Researcher: The target is a DUF2849 domain-containing protein from a Deltaproteobacteria bacterium: MPPATHWVVTASFTDDGSNAYRRADGTWSRALAEAGLLTEEATGKVHAAQAVADEQRLISDPYVIEVHASDSKVEALSARERIRATGPTVPIRRPDSGLRR

The starting nanobody, numbered sequentially along its chain, is: QVQLVESGGGSVQAGGSLRLSCAASGNISSIYVMGWFRQAPGKEREGVAALTTGSGSPYYADSVKGRFTVSLDNAKNTVYLQMNSLKPEDTALYYCAAFVVLRSSSGSYRVLDPYWGQGTQVTVSA

Structure prediction before any mutation:
């Protein structure tokens, strides 16, 4: 099936600036794959506005991004948001031992 | 599992006022935002005004700020939209929406829209 257009609410966590994606249960995840998917941009804009008003202690700068979603994959439409979702191009962690998860 | 019933729509001349009501029933304990959206013929649905059920902080679209007031009666689980200084461009089908927080094991790609009412027509004549 071709991917269908959906919307996701994203932000930055206030404590460390890391990427935040709003789950369907109202919590925030660092992983785009866990984001709740909306079928209308207008509902995402309401969520973002309420997060500005009510969740400033947890997240900052909420906004809506467009994604394509299929059964197993969520991908941001813009290159900026795709890069943002995957983190830095050179990870700062111990070397990969070849054990993939 | 949430039912929403809007009322209060109607016809009014420009400059007039209307008050919309939306009563929620069913599994209402999980509602965390209630609000109003509108859709004119041939246009996409747009957000008008909304409140969180806890903090009560309002959201307003720029086109209605200063003219519309959203309020919530938690005891009745009813959200209101007071619409003053109505203009012909406010003509639309107005929908109540309830945003629900679900506590479940999520699939990675869950689509979750708010619950919608059936809509109430507002018509503003010049």
């Amino acid at each position: 099936m071709p991917p269908a257009t959906h919307w996701v609410v994203t932000a930055s966590f206030t404590d460390d600036g890391s990427n935040a994606y709003r789950r369907a249960d109202g919590t925030w995840s660092r992983a785009l794959a866990e984001a709740g998917l909306l079928t209308e941009e207008a509902t995402g804009k309401v969520h973002a506005a309420q997060a500005v008003a009510d969740e400033q202690r947890l997240i900052s700068d909420p906004y809506v991004i467009e994604v394509h979603a299929s059964d197993s994959k969520v991908e941001a439409l813009s290159a900026r948001e795709r890069i943002r979702a995957t983190g830095p191009t050179v990870p700062i962690r111990r070397p990969d031992s070849g054990l993939r998860r | 599992q949430v039912q929403l019933v809007e009322s209060g729509g109607g016809s009014v001349q420009a400059g007039g006022s209307l008050r919309l009501s939306c009563a929620a029933s069913g599994n209402i304990s999980s509602i965390y935002v209630m609000g109003w959206f509108r859709q004119a013929p041939g246009k996409e649905r747009e957000g008008v005004a909304a409140l969180t059920t806890g903090s009560g902080s309002p959201y307003y679209a720029d086109s209605v700020k200063g003219r519309f007031t959203v309020s919530l009666d938690n005891a009745k689980n009813t959200v209101y939209l007071q619409m003053n200084s109505l203009k012909p461009e406010d003509t639309a089908l107005y929908y109540c929406a309830a945003f629900v927080v679900l506590r479940s094991s999520s699939g990675s790609y869950r689509v979750l829209d708010p619950y919608w009412g059936q809509g109430t027509q507002v018509t503003v004549s010049a």

Modeller: All structures and binding changes here are computational predictions, not measurements.

Researcher: What do Tyr32Thr and Arg110Trp do to the binder?

Modeller: Tyr32 in CDR1 hydrogen-bonds to target Arg22 and His47, while Arg110 in CDR3 pairs backbones with target Leu37. The candidate ranks better and becomes the incumbent. In a shifted pose, Thr32 has no lasting contact, while Trp110 keeps the pairing and adds possibly helpful packing against target Ala24.

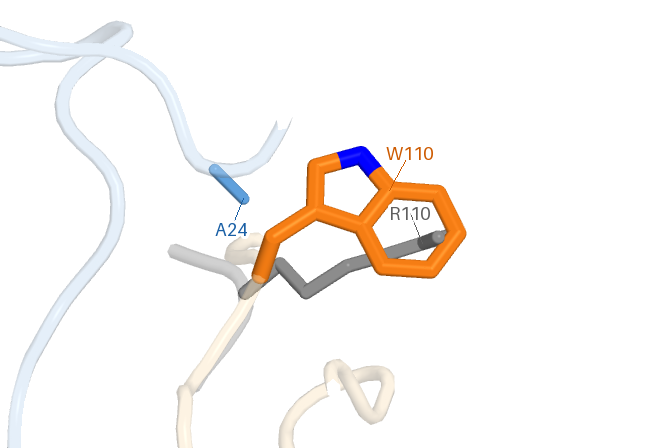
Arg110Trp beside target Ala24, with the old side chain gray, the new one orange and the target blue. The close-ups each come from a single predicted structure, whose polar contacts are dashed; only those that persist from model to model count as bonds in the text.

Researcher: What about reverting with Trp110Arg, plus Leu112Tyr?

Modeller: Trp110 rests on target Ala24; CDR3's Leu112 touches target Leu38 and bonds through its backbone to Leu37 and Thr39. The predicted loss is large. The binder docks differently, with Arg110 on target Tyr63 and Tyr112 grazing Val52, so losing the backbone pairing may be responsible.

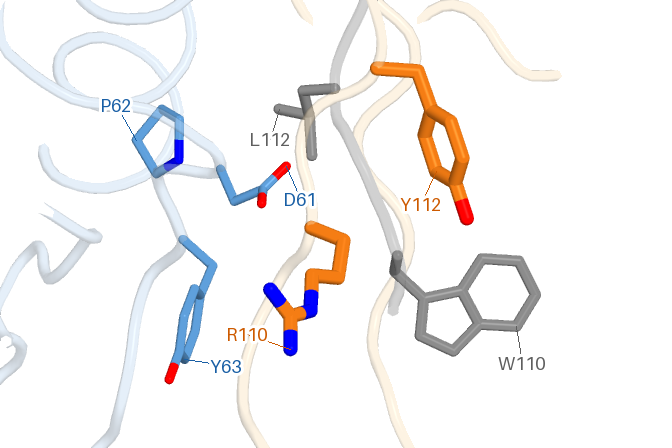
Trp110Arg and Leu112Tyr near target Tyr63, with the old binder overlaid on the new pose.

Researcher: And Leu112Tyr with Thr32Tyr?

Modeller: Leu112 lies against target Leu38, and Thr32 lacks a regular partner. The calculation strongly disfavors this candidate. Tyr112 hydrogen-bonds to target Arg22 and Ala24, Tyr32 stays unengaged, and binder Val33 leaves target Val46. These contacts don't readily explain so large a loss.

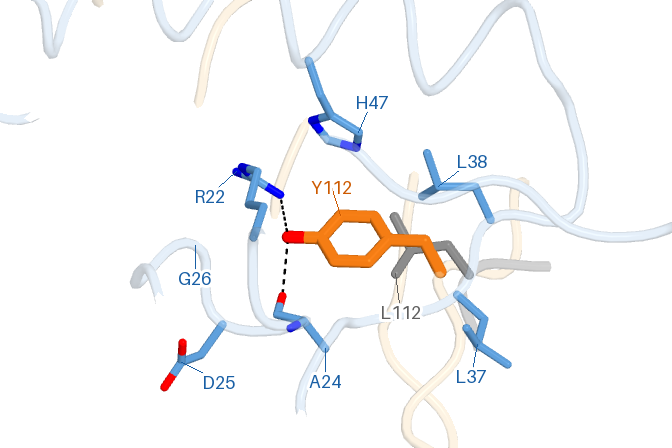
Leu112Tyr among target Arg22, Ala24, Leu38 and His47.

Researcher: How do Val33Asn and Ser106Ala fare?

Modeller: Val33 in CDR1 meets target Val46 and His47; Ser106 in CDR3 brushes target Asp71. The pair ranks far worse, with no reliable pose. Polar asparagine may suit the nonpolar patch at Val46 poorly.

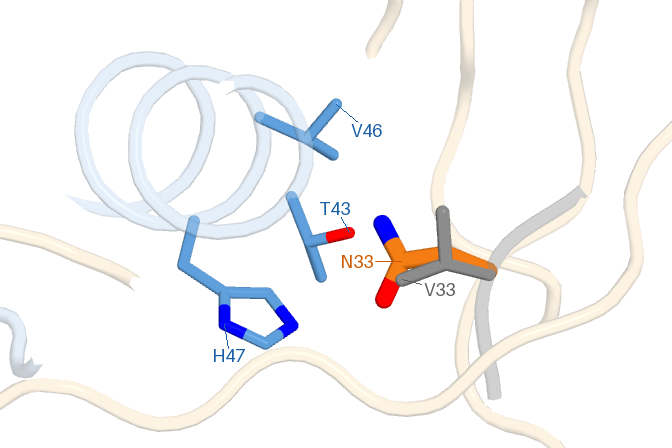
Val33Asn overlaid on the earlier pose, near target Val46 and His47.

Researcher: What about Tyr59Phe with Pro114Leu?

Modeller: Tyr59 in CDR2 packs against target Lys45 and Val46, and CDR3's Pro114 skims target Thr39. This is predicted to be strongly deleterious. The placement becomes uncertain, perhaps because proline's rigidity helps shape the loop.

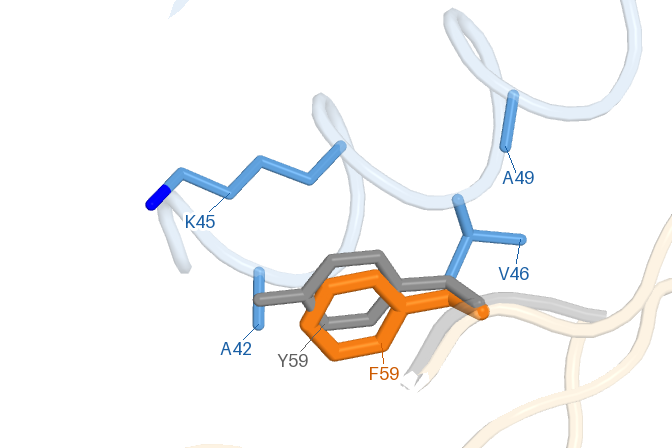
Tyr59Phe overlaid on the earlier pose, near target Lys45 and Val46.

Researcher: And Ser55Arg with Tyr59Glu, both in CDR2?

Modeller: Ser55 hydrogen-bonds to target Asp54, and Tyr59 covers Lys45 and Val46 on the target's helix. A large predicted loss follows, without a dependable pose. The new charges look complementary, but may not compensate for removing an aromatic ring.

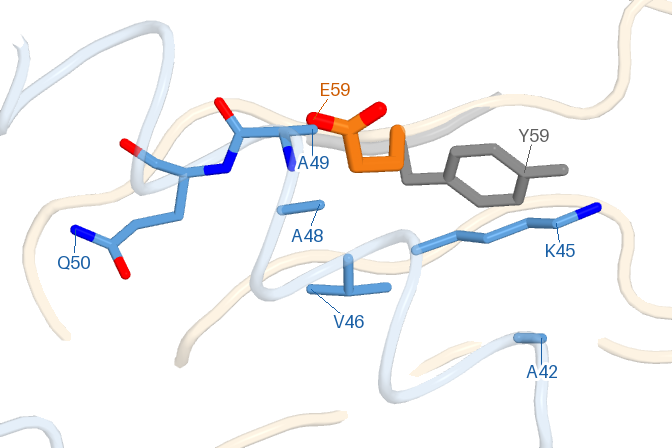
Tyr59Glu overlaid on the earlier pose, near target Lys45, Val46 and Ala49.

Researcher: What happens with Thr52His and Ser108Arg?

Modeller: CDR2's Thr52 touches target Gln50, and CDR3's Ser108 bonds to the backbone of target Asp71. The candidate ranks worse. Both contacts persist and Arg108 adds a bond to target Ser72, so the contacts leave this unexplained.

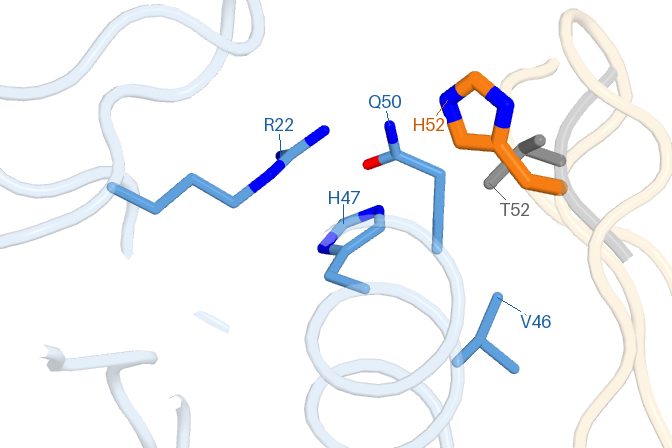
Thr52His near target His47 and Gln50.

Researcher: And Val33Leu with Leu112Tyr?

Modeller: Val33 sits against target Val46 and His47, and Leu112 against target Leu38. The calculation favors this pair, making it the incumbent. In a shifted pose, Leu33 spans target Val46 and Gln50, while Tyr112 hydrogen-bonds to target Arg22 and nestles among Ala24, Gly36, Leu37, Leu38 and His47. Given the earlier losses with Tyr112, its value probably depends on the accompanying residues.

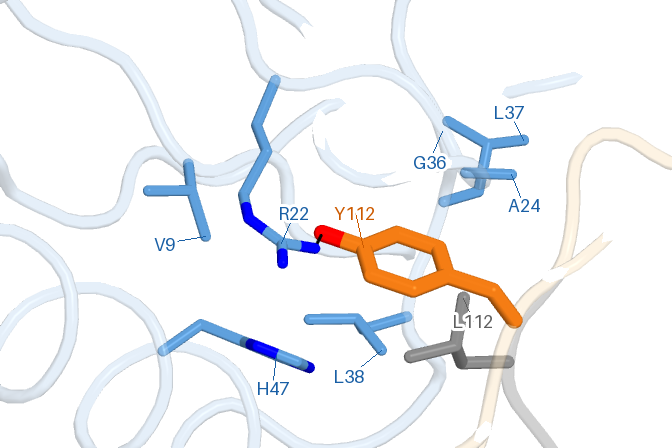
Leu112Tyr among target Arg22, Ala24, Gly36, Leu37, Leu38 and His47.

Researcher: What about Tyr112Phe and Pro114Asn?

Modeller: Tyr112 bonds to target Arg22, and Pro114 now rests on target Thr43. The result ranks far worse and cannot be placed confidently. Removing the hydroxyl and loosening the loop could both contribute.

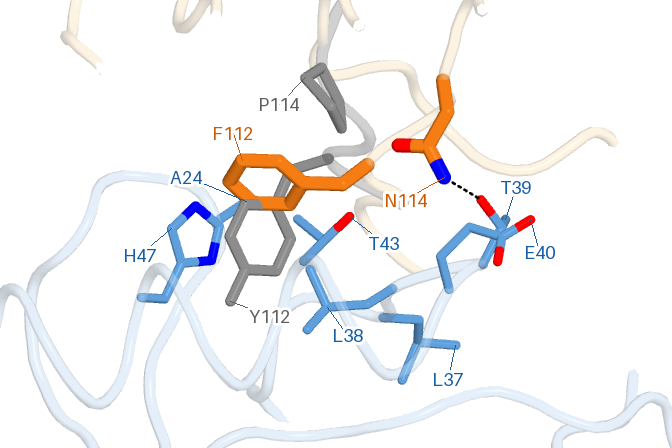
Tyr112Phe and Pro114Asn near target Leu38, Thr43 and His47.

Researcher: How about Phe99Val and Leu102Tyr in CDR3?

Modeller: Phe99 covers target Thr43, Val46 and His47; Leu102 touches target Ala24. The pair is strongly disfavored. Val99 reaches only Thr43 and Tyr102 finds no stable partner. Valine is probably too small to cover this helix face.

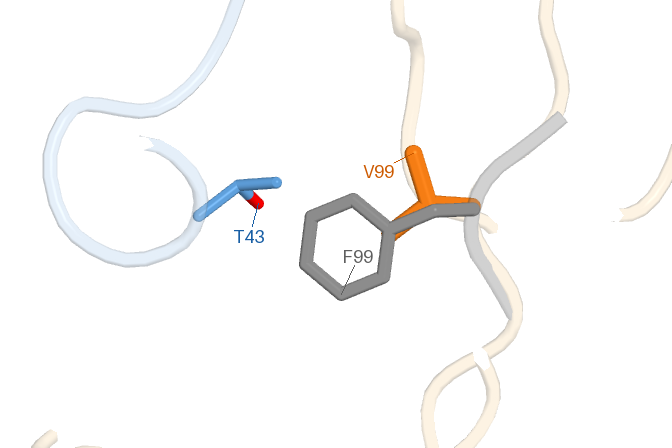
Phe99Val beside target Thr43, with the old binder overlaid on the new pose.

Researcher: And Leu33Phe with Asp113Gly?

Modeller: Leu33 contacts target Val46 and Gln50, while CDR3's Asp113 hydrogen-bonds to the side chain and backbone of target Thr39. The predicted loss is large, and no trustworthy pose emerges. Glycine cannot supply aspartate's bonds, and phenylalanine may crowd the helix.

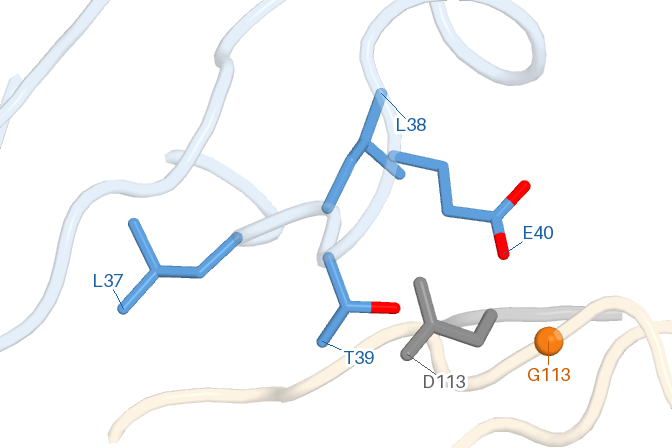
Asp113Gly near target Thr39 and Glu40.

Researcher: What do Ser104Ala and Tyr112Phe do?

Modeller: CDR3's Ser104 grazes target Asp25, while Tyr112 reaches target Arg22 and His47. They are predicted to be deleterious together. Ala104 is unengaged, and Phe112 stays in the pocket but loses Arg22 and His47, suggesting that the hydroxyl matters.

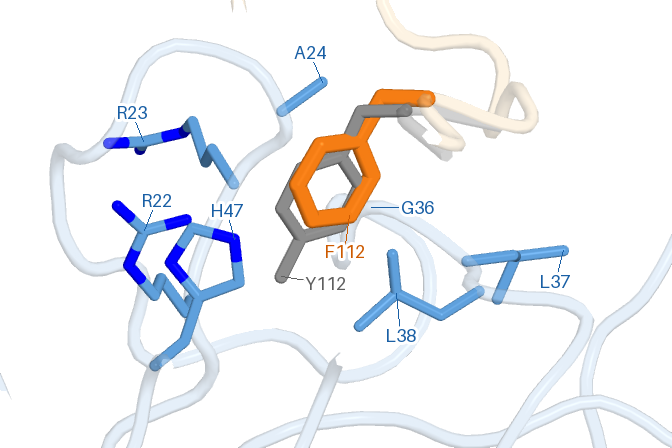
Tyr112Phe among target Arg22, Leu38 and His47.

Researcher: And Phe99Tyr with Tyr109Gly?

Modeller: Phe99 lies on target Thr43, Val46 and His47; CDR3's Tyr109 has no consistent contact. This ranks far worse, with the pose unresolved. A buried hydroxyl or a floppier loop might be the cause.

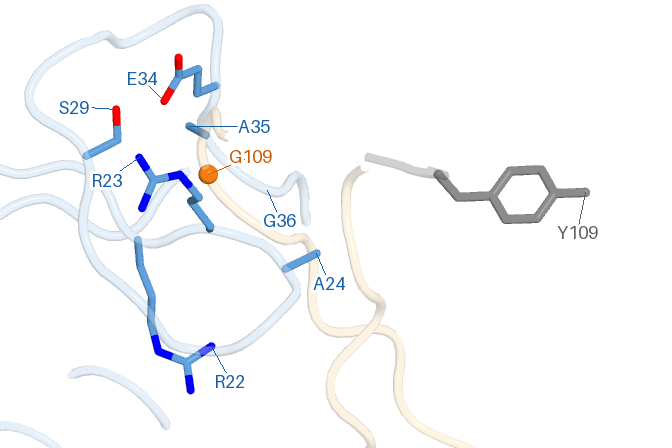
Tyr109Gly overlaid on the earlier pose, near target Arg23, Glu34 and Ala35.

Researcher: What about Tyr112Phe with Asp113Lys?

Modeller: The old residues bond to target Arg22 and Thr39, respectively. The calculation strongly disfavors the change. Those bonds vanish, as does the salt bridge from framework Arg45 to target Glu40. Lysine's side chain cannot accept hydrogen bonds as aspartate's does, which likely contributes.

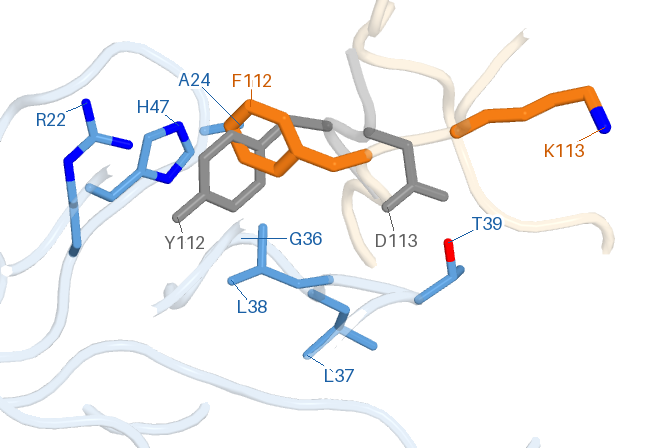
Tyr112Phe and Asp113Lys near target Arg22 and Thr39.

Researcher: And Tyr112Glu with Pro114Trp?

Modeller: Tyr112 fills the pocket beside target Leu38, and Pro114 meets target Thr43. There is a large predicted loss and no credible pose. Burying a charge and wedging in tryptophan could each be costly.

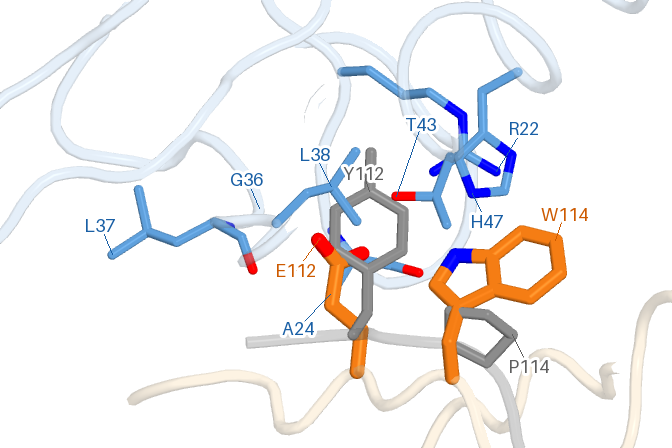
Tyr112Glu and Pro114Trp near target Arg22, Leu38 and Thr43.

Researcher: How do Thr32Tyr and Trp110Met fare?

Modeller: Thr32 is unengaged, and Trp110 now only pairs backbones with target Leu37. This brings a predicted gain and a new incumbent. Tyr32 hydrogen-bonds to target His47, Met110 adds packing with target Ala24 and a backbone bond to Ala35, and binder Tyr109 pairs with target Ala33. The extended pairing may help, though neither substitution is isolated.

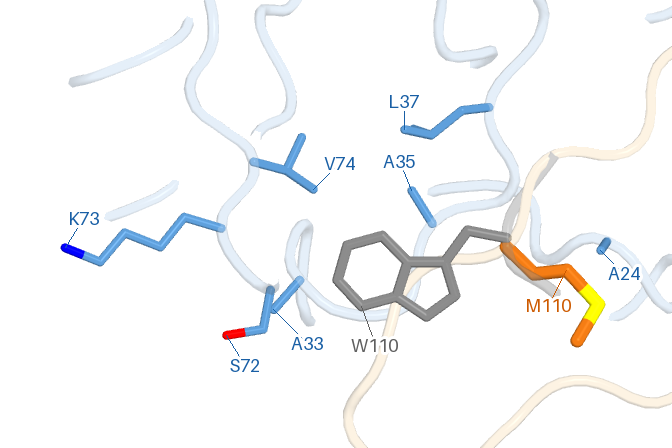
Trp110Met near target Ala24, Ala35 and Leu37.

Researcher: What about Tyr59Leu and Tyr112Asn?

Modeller: Tyr59 touches target Val46 and Ala49, and Tyr112 packs throughout its pocket. The candidate ranks far worse. Leu59 contacts target Ala49 and Gln50, while Asn112 retains only Ala24 and the Leu37 backbone, probably leaving the pocket underfilled.

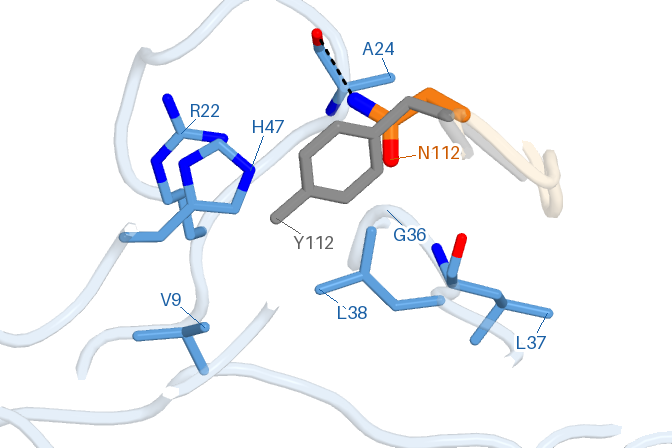
Tyr112Asn among target Ala24, Leu37 and Leu38.

Researcher: And Leu102Ile with Ser108Phe?

Modeller: Leu102 lightly contacts target Ala24 and Asp25, and Ser108 skims target Ala33 and Glu34. The pair is predicted to be strongly deleterious. Ile102 disengages, Phe108 meets target Asp71 and Ser72, and binder Met110 loses its bond to Ala35. The ring may pull the loop out of position.

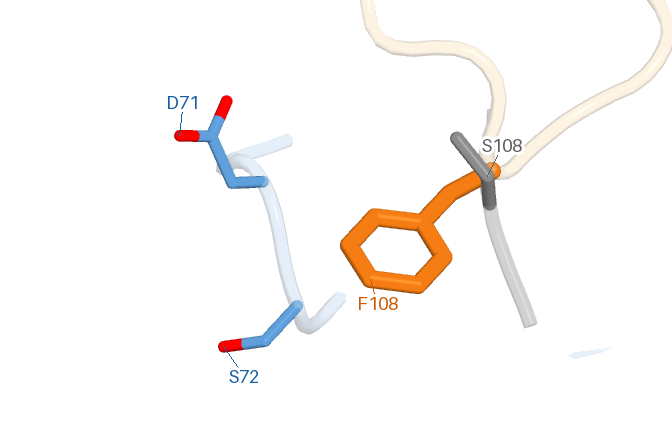
Ser108Phe near target Asp71 and Ser72, with the old binder overlaid on the new pose.

Researcher: What about Leu33Tyr and Phe99Arg?

Modeller: Leu33 rests on target Gln50, and Phe99 on target Thr43 and His47. The calculation strongly disfavors this and gives no reliable pose. Extra bulk and charge probably fit poorly against the helix.

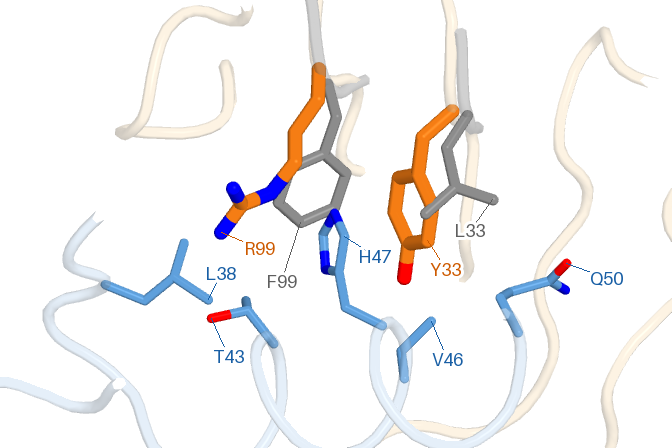
Leu33Tyr and Phe99Arg overlaid on the earlier pose, near target Thr43, His47 and Gln50.

Researcher: Which design ranks best overall?

Modeller: The one carrying Val33Leu, Arg110Met and Leu112Tyr, with Tyr32 restored. It ranks far better than the start and has a confidently predicted interface: QVQLVESGGGSVQAGGSLRLSCAASGNISSIYLMGWFRQAPGKEREGVAALTTGSGSPYYADSVKGRFTVSLDNAKNTVYLQMNSLKPEDTALYYCAAFVVLRSSSGSYMVYDPYWGQGTQVTVSA

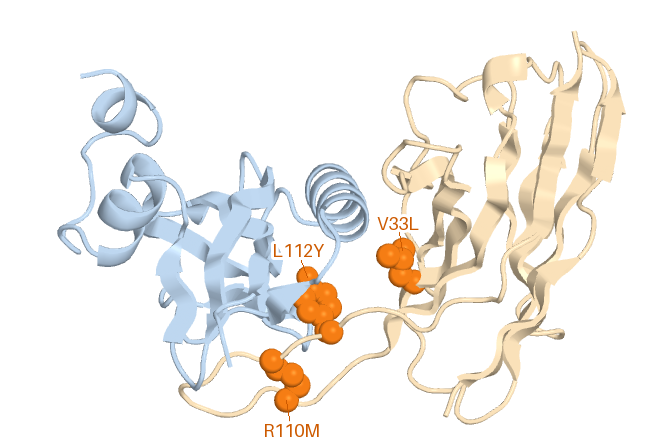
The final complex, with the target pale blue, the binder pale orange and side chains differing from the start as orange spheres.

Researcher: What does this target want from a binder?

Modeller: The predictions favor a CDR3 that pairs backbones with target Ala33, Ala35 and Leu37, with methionine at 110, a pocket-filling tyrosine at 112 accompanied by Leu33, and aspartate at 113 bonding to target Thr39. Against the target's helix they favor aromatic and nonpolar side chains: binder Tyr32, Leu33, Phe37, Tyr59, Phe99, Pro114 and Trp116.

They disfavor candidates that shrink 99, put charge at 59, 99 or 112, swap Tyr112 for phenylalanine, make 33 polar or aromatic, enlarge 108, or replace Asp113 or Pro114. Because the substitutions come in pairs, these preferences for individual positions remain inferences.